Interviewer: The target is a DUF7736 domain-containing protein, with this sequence: MMDIQRLRNLTTGILHTDIGHVYEDIEAVTGKNGLMTHMIPNMLKAIEPWLKENVTDERYWNKVFDTEHQGEYSLPQPSESERDLMIQRFQAMPDPLLSQFT

The starting design is a 78-residue minibinder: MSAREIFLAWANFARQSLRSENKFEVIYAAAWVIDYINDVPLTPDQRRELLRLAKQLIARHKRMVAEDRARGGSDPNQ

Structure prediction before any mutation:
Amino acid sequence: MMDIQRLRNLTTGILHTDIGHVYEDIEAVTGKNGLMTHMIPNMLKAIEPWLKENVTDERYWNKVFDTEHQGEYSLPQPSESERDLMIQRFQAMPDPLLSQFT
Amino acid sequence: MSAREIFLAWANFARQSLRSENKFEVIYAAAWVIDYINDVPLTPDQRRELLRLAKQLIARHKRMVAEDRARGGSDPNQ
Repeated sequence: MMDIQRLRNLTTGILHTDIGHVYEDIEAVTGKNGLMTHMIPNMLKAIEPWLKENVTDERYWNKVFDTEHQGEYSLPQPSESERDLMIQRFQAMPDPLLSQFT
Repeated sequence: MSAREIFLAWANFARQSLRSENKFEVIYAAAWVIDYINDVPLTPDQRRELLRLAKQLIARHKRMVAEDRARGGSDPNQ
């Protein structure tokens, strides 16, 4: 069971809870730690195909700050092959800071 | 939710993060604003405003990191 406010960090990118929770929850989903903060959007985009299959209520995908969306959610643990695909997608993505300000 | 409302939400998030005392929140906001700029069609005015905010966030983050280094701090997540 996962706090919905923490799940909204992952589905929206908008911080509903402490940023430390984002690192913890990314590690729980992908098995990866040590992620630099500016790479979090790329990792969340890498997770998103799996996350959309497992979080189907459209309310999670409205990109808004929503403190009224409260409760617990049962998010399954990805398989090893699902995690490998997430990491593969992530590794293929360019560093967003290098591409925008050159 | 309209494209304009989403733009305003991201701009407000960025502005709030400029006042944050947590350097991780500052660079987190910068990264998300840049991601939004790259993925969503924006008017020239909207793009210019978000780029301005992203640059301010990055500059603030650099200063905060420099201040932490002067005090002997470390940043395991940056």

Where do they meet?

Designer: Every structure and outcome here is computed, and none is measured in an experiment. The binder's second helix lies across target Gly13, Leu15, Ile19 and the stretch from Thr37 to Lys45. Its second and third helices meet the target's tail around Phe101, and its first residue sits by target Val64.

Interviewer: The first round is Ala31→Met. What does the alanine touch?

Designer: It sits in the binder's second helix, against target His38 and Pro41. With methionine, predicted binding is weaker, so the starting design remains the baseline. The variant has no reliable placement on the target, perhaps because the longer side chain lacks room.

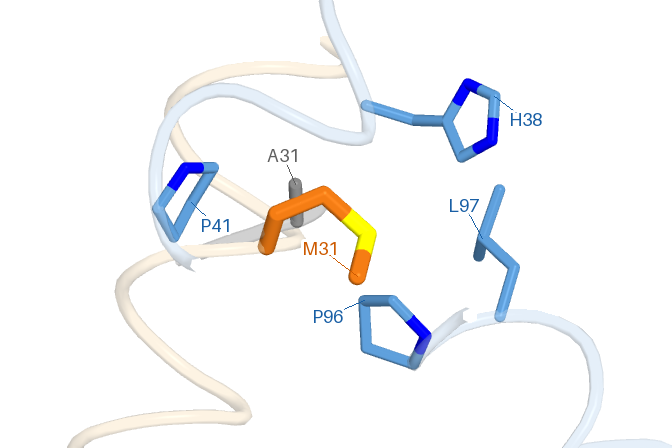
Ala31→Met, with the old side chain in gray, the new one in orange, and target His38, Pro41, Pro96 and Leu97 in blue. Throughout, dashed lines are the polar contacts of just the one model drawn; the text follows the consensus of the predictions, so the two can differ.

Interviewer: What about Phe24→His, in the same helix?

Designer: Phe24 rests on target Ile19. Predicted affinity is higher, and this becomes the baseline. Histidine keeps that contact and adds hydrogen bonds to target Tyr23 and Thr37, so a polar ring seems to suit this partly polar patch. Binder Asn77 also gains a hydrogen bond to the backbone of target Leu35.

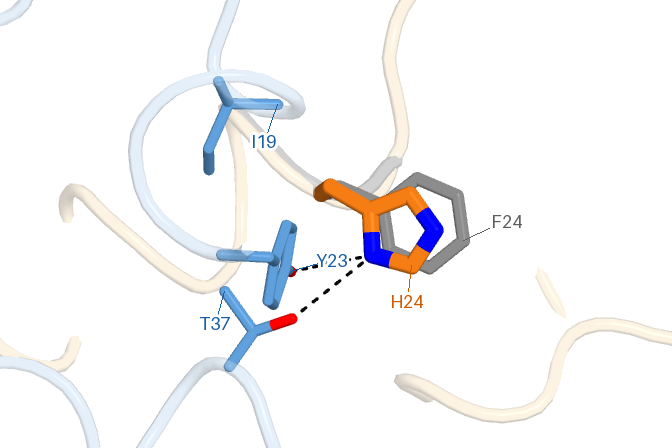
Phe24→His beside target Ile19, Tyr23 and Thr37.

Interviewer: And Lys55→Ile?

Designer: Lys55, in the third helix, lies against target Phe101. The variant is far less likely to bind, by the model, and is dropped. No convincing complex emerges. Branched isoleucine may lack the reach of lysine's flexible chain.

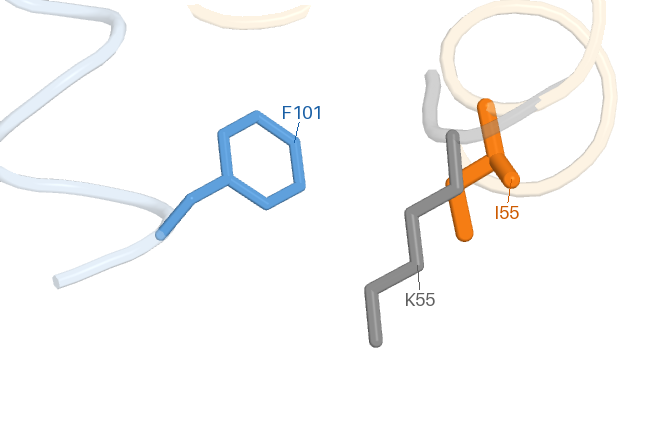
Lys55→Ile with target Phe101.

Interviewer: How does His24→Gln fare?

Designer: His24 touches target Ile19 and hydrogen-bonds to Tyr23 and Thr37. Predicted binding is much weaker, so histidine stays. The binder's placement becomes uncertain. Glutamine can form hydrogen bonds too, which suggests that the ring matters as well.

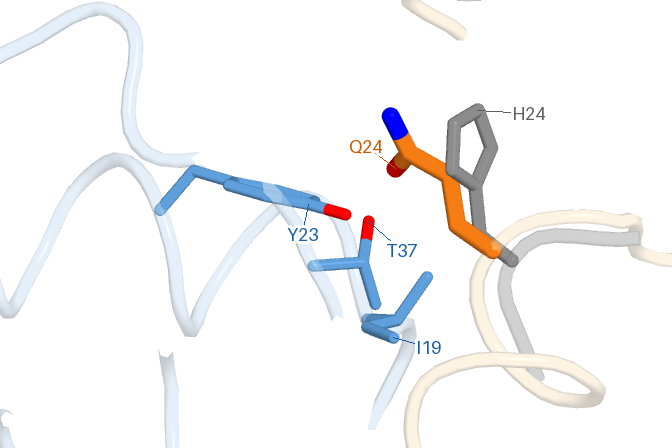
His24→Gln, overlaid on the baseline's pose, with target Ile19, Tyr23 and Thr37.

Interviewer: What happens with Met1→Tyr?

Designer: Met1, in the binder's opening loop, only grazes target Val64 in this baseline. Predicted affinity is lower, and the mutation is set aside. Tyrosine does settle against Val64, so the contacts don't explain the loss.

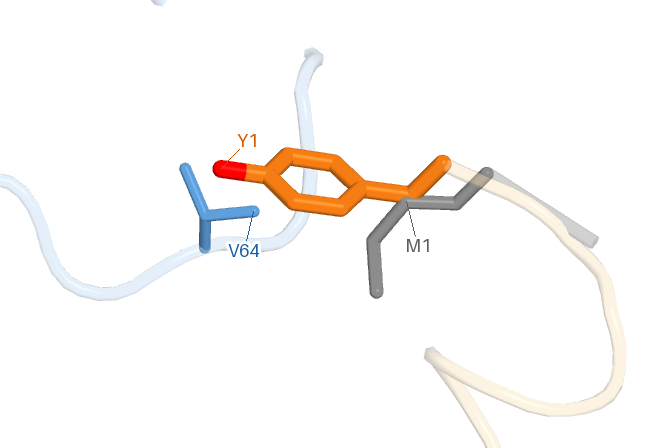
Met1→Tyr near target Val64.

Interviewer: And Tyr28→Gln?

Designer: Tyr28, in the second helix, hydrogen-bonds to the backbone of target Gly13 and nestles among Leu15, Ile19, Thr37 and Ile40. The model makes binding far less likely, and tyrosine is retained. There is no dependable bound arrangement, probably because glutamine cannot fill that largely hydrophobic space.

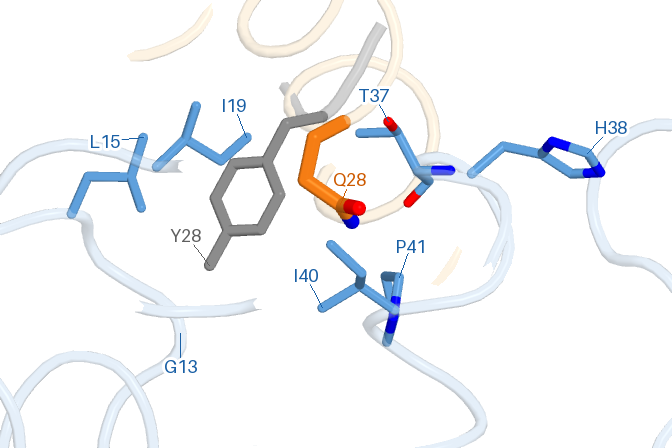
Tyr28→Gln, overlaid on the baseline's pose, with target Gly13, Leu15, Ile19, Thr37 and Ile40.

Interviewer: What does Met1→Gln do?

Designer: It replaces the methionine that brushes target Val64. Predicted binding is much stronger, giving a new baseline. Gln1 lies against target Asn62 and Lys63 and hydrogen-bonds to the Lys63 backbone. In the binder's first helix, Trp10 now meets target Gly13 and Ile14, and Phe13 meets target Leu15.

Binder His24 loses its bond to target Tyr23, Asn77 its bond to target Leu35, and Ile58 its contact with target Leu97. Anchoring the chain's start may bring the first helix close enough to outweigh those losses.

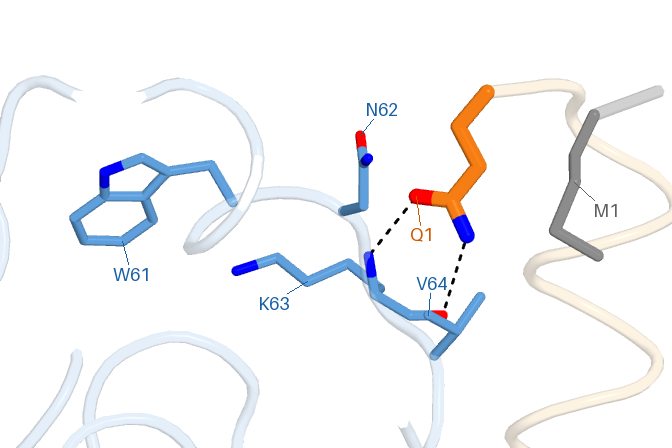
Met1→Gln with target Trp61, Asn62, Lys63 and Val64.

Interviewer: How about Ala31→Glu?

Designer: Ala31 still fits against target His38 and Pro41. Predicted affinity is far lower, so the baseline stands. The model cannot place this variant reliably. Crowding is a plausible cause, and burying a charge could add to the cost.

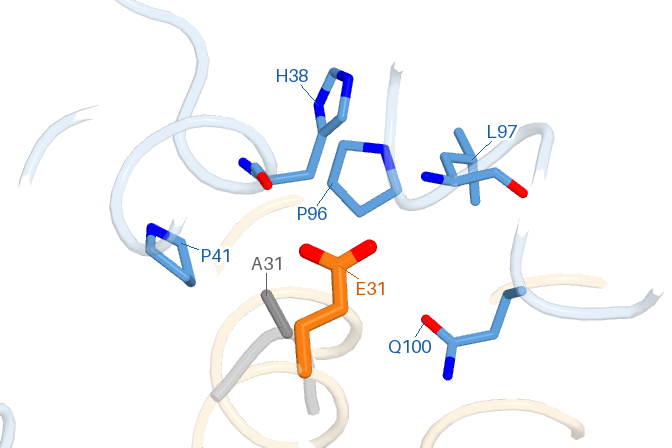
Ala31→Glu among target His38, Pro41, Pro96, Leu97 and Gln100.

Interviewer: And Ile34→Trp, a turn along the helix?

Designer: Ile34 contacts target Gln100 at this stage. By the model, the variant is much less likely to bind, and it is discarded. It finds no clear position, possibly because the bulky ring crowds the target's tail.

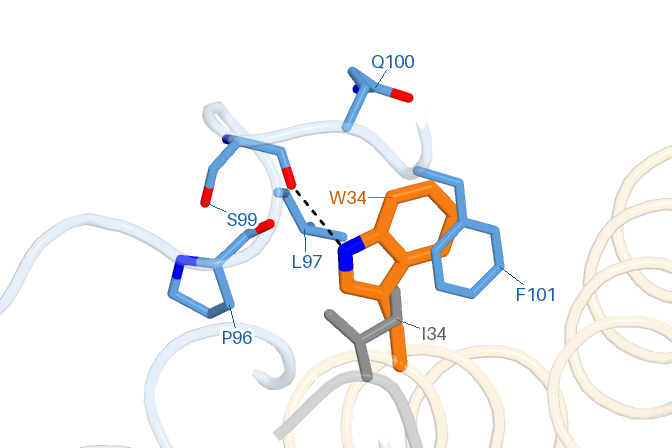
Ile34→Trp with target Pro96, Leu97, Ser99, Gln100 and Phe101.

Interviewer: What comes of Asp39→Tyr?

Designer: Asp39, late in the second helix, forms a salt bridge with target Lys45. Predicted binding is far weaker, so aspartate stays. No trustworthy complex results. Tyrosine cannot supply the negative charge, which likely matters here.

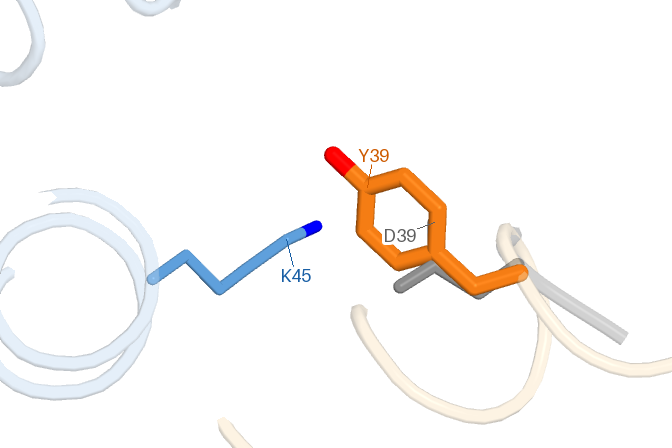
Asp39→Tyr, overlaid on the baseline's pose, with target Lys45.

Interviewer: This round is Leu51→Ile. Where is that?

Designer: In the third helix, with no consistent target contact. The variant is more likely to bind, by the model, and becomes the baseline. Ile51 meets target Phe101, while binder Asp35 loses contact with target Pro41. The different branching may present a better hydrophobic surface to the ring.

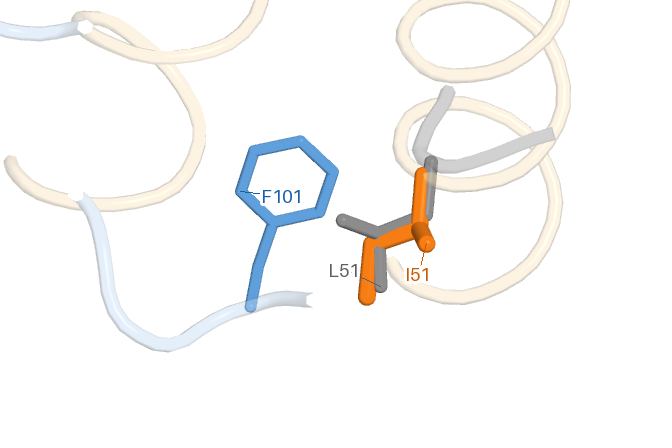
Leu51→Ile beside target Phe101.

Interviewer: What about Tyr28→Ala?

Designer: Tyr28 bonds to the target's Gly13 backbone and touches that residue, Leu15, Ile19, Thr37 and Ile40. Predicted affinity is much lower, leaving the baseline unchanged. The binding geometry is unresolved. Alanine presumably leaves a cavity and forfeits the hydrogen bond.

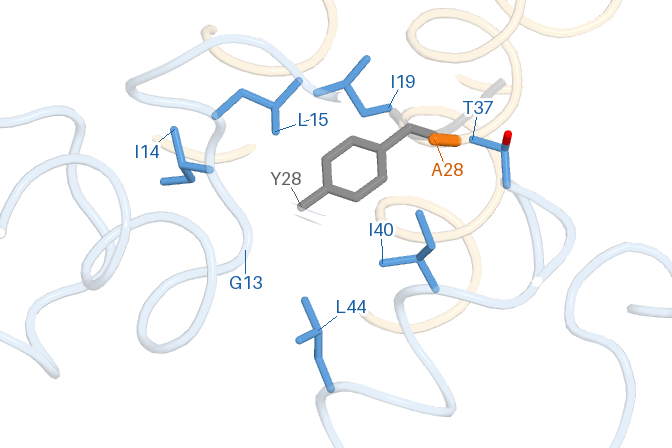
Tyr28→Ala, overlaid on the baseline's pose, with target Gly13, Leu15, Ile19, Thr37 and Ile40.

Interviewer: And Gln1→Glu?

Designer: Gln1 sits against target Asn62 and Lys63, bonded to the latter's backbone. Predicted binding is far weaker, and glutamine is kept. Glu1 makes no lasting contact, and binder Trp10 and Phe13 lose theirs with target Gly13, Ile14 and Leu15. Binder His24 regains target Tyr23, and Ile58 regains target Leu97. Glutamate has glutamine's shape, but its side chain cannot donate a hydrogen bond, which may undo the anchor.

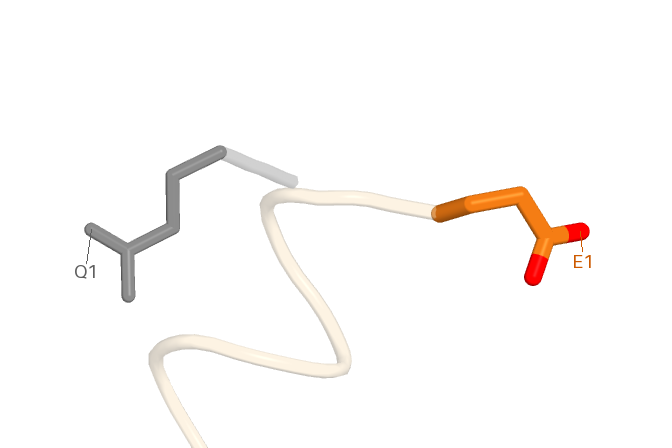
Gln1→Glu, with the baseline binder overlaid on the new pose and no target residue close enough to draw.

Interviewer: How does Lys55→Thr turn out?

Designer: Lys55 now lies along target Phe101 and Thr102. Binding is much less likely in the model, so lysine remains. Thr55 has no stable contact, and binder His24 loses its hydrogen bond to target Thr37. Like isoleucine, threonine may be too short, though both also remove a charge.

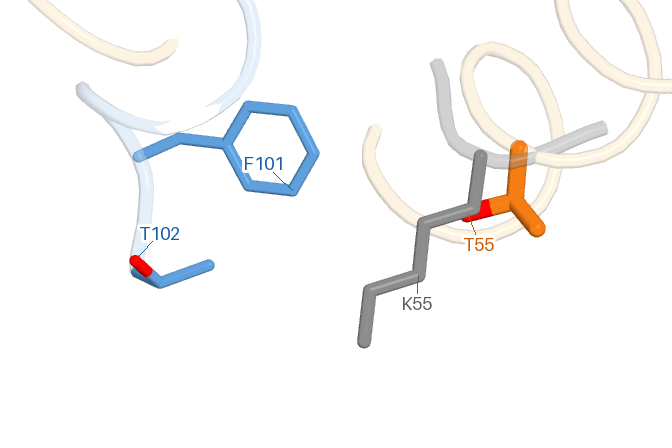
Lys55→Thr with target Phe101 and Thr102.

Interviewer: What happens with Tyr28→His?

Designer: Tyrosine spans the target pocket from Ile19 and Thr37 to its hydrogen bond at Gly13. With histidine, predicted affinity is far lower, and the baseline holds. The model settles on no clear arrangement. A smaller, more polar ring apparently cannot match tyrosine's reach and packing.

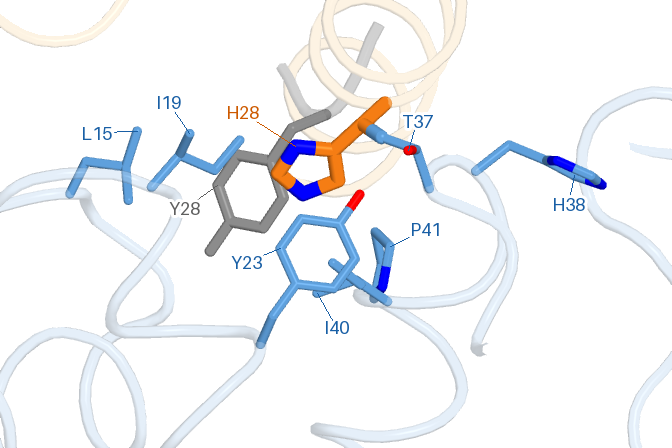
Tyr28→His among target Leu15, Ile19, Tyr23, Thr37 and Ile40.

Interviewer: And Gln1→His?

Designer: Gln1 holds the target loop at Asn62 and Lys63. Predicted binding is much weaker, so this is not carried forward. His1 only skims target Val64. Binder Trp10 loses target Gly13, and binder Phe13 and Glu25 lose target Leu15, although the bonds from His24 to target Tyr23 and from Asn77 to target Leu35 return. Histidine can donate a hydrogen bond, but perhaps not with the geometry this loop needs.

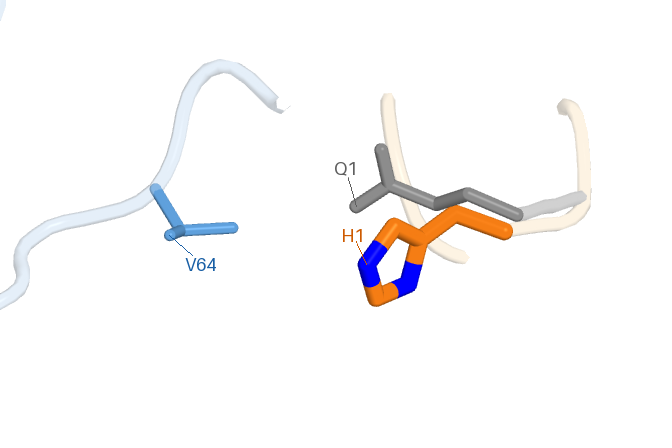
Gln1→His near target Val64, with the baseline binder overlaid on the new pose.

Interviewer: What does Ala31→Gly do?

Designer: It removes the methyl group resting on target His38 and Pro41. The model rates binding far less likely, and alanine stays. Glycine hardly reaches either residue, while binder Trp10 loses target Ile14 and Phe13 loses target Leu15. Lost packing and a more flexible helix could both contribute.

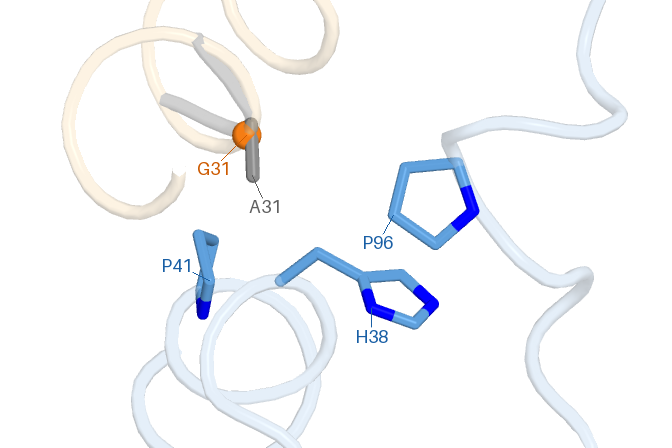
Ala31→Gly with target His38, Pro41 and Pro96.

Interviewer: And Gln16→Arg?

Designer: Gln16, in the first helix, has no regular contact with the target. Predicted affinity is higher, making this the baseline. Arg16 hydrogen-bonds to the backbone of target Leu15, probably thanks to its longer reach. Binder Ala9 gains contact with target Lys63, and binder Ile37 meets target Phe101 as Lys55 leaves it.

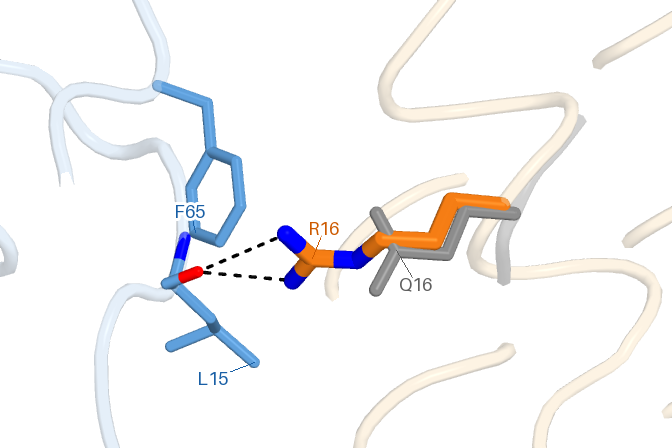
Gln16→Arg with target Leu15 and Phe65.

Interviewer: Which design ranks highest overall?

Designer: The one carrying Met1→Gln + Gln16→Arg + Phe24→His + Leu51→Ile. Its predicted binding is much stronger than the starting design's, and its interface is modelled with confidence. Its sequence is: QSAREIFLAWANFARRSLRSENKHEVIYAAAWVIDYINDVPLTPDQRRELIRLAKQLIARHKRMVAEDRARGGSDPNQ

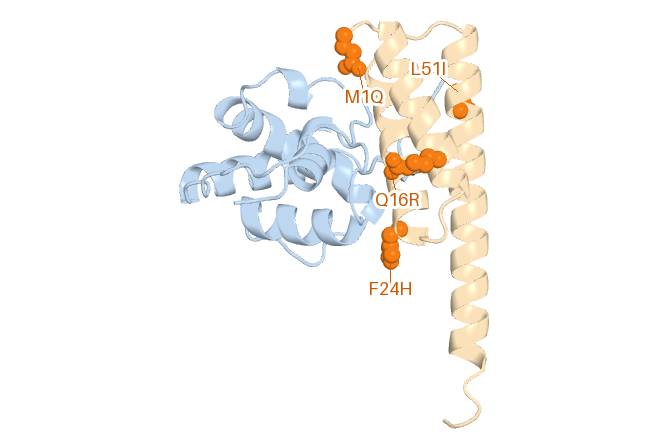
The whole complex, with the target in pale blue, the binder in pale orange and the side chains that differ from the start as orange spheres.

Interviewer: So what does this target want from a binder?

Designer: The predictions favor a central helix with tyrosine at 28, filling the pocket by target Leu15, Ile19 and Ile40. Both it and binder Trp32 hydrogen-bond to the target's Gly13 backbone, though no round varies Trp32. That helix also does best with histidine's polar ring at 24 near target Thr37, alanine at 31 against target His38 and Pro41, and aspartate at 39, which joins binder Asp35 in pairing with target Lys45.

Around that core, they favor hydrogen-bond donors that reach the target's backbone: glutamine at 1 for Lys63 and arginine at 16 for Leu15, with binder Trp10 and Phe13 covering target Gly13 to Leu15. Isoleucines at 34, 37 and 51 give target Phe101 a hydrophobic surface.

The predictions disfavor smaller residues at 28, larger residues or glycine at 31, glutamine at 24, tryptophan at 34 and tyrosine at 39. They also count against short, branched side chains at 55 and acidic or aromatic ones at 1.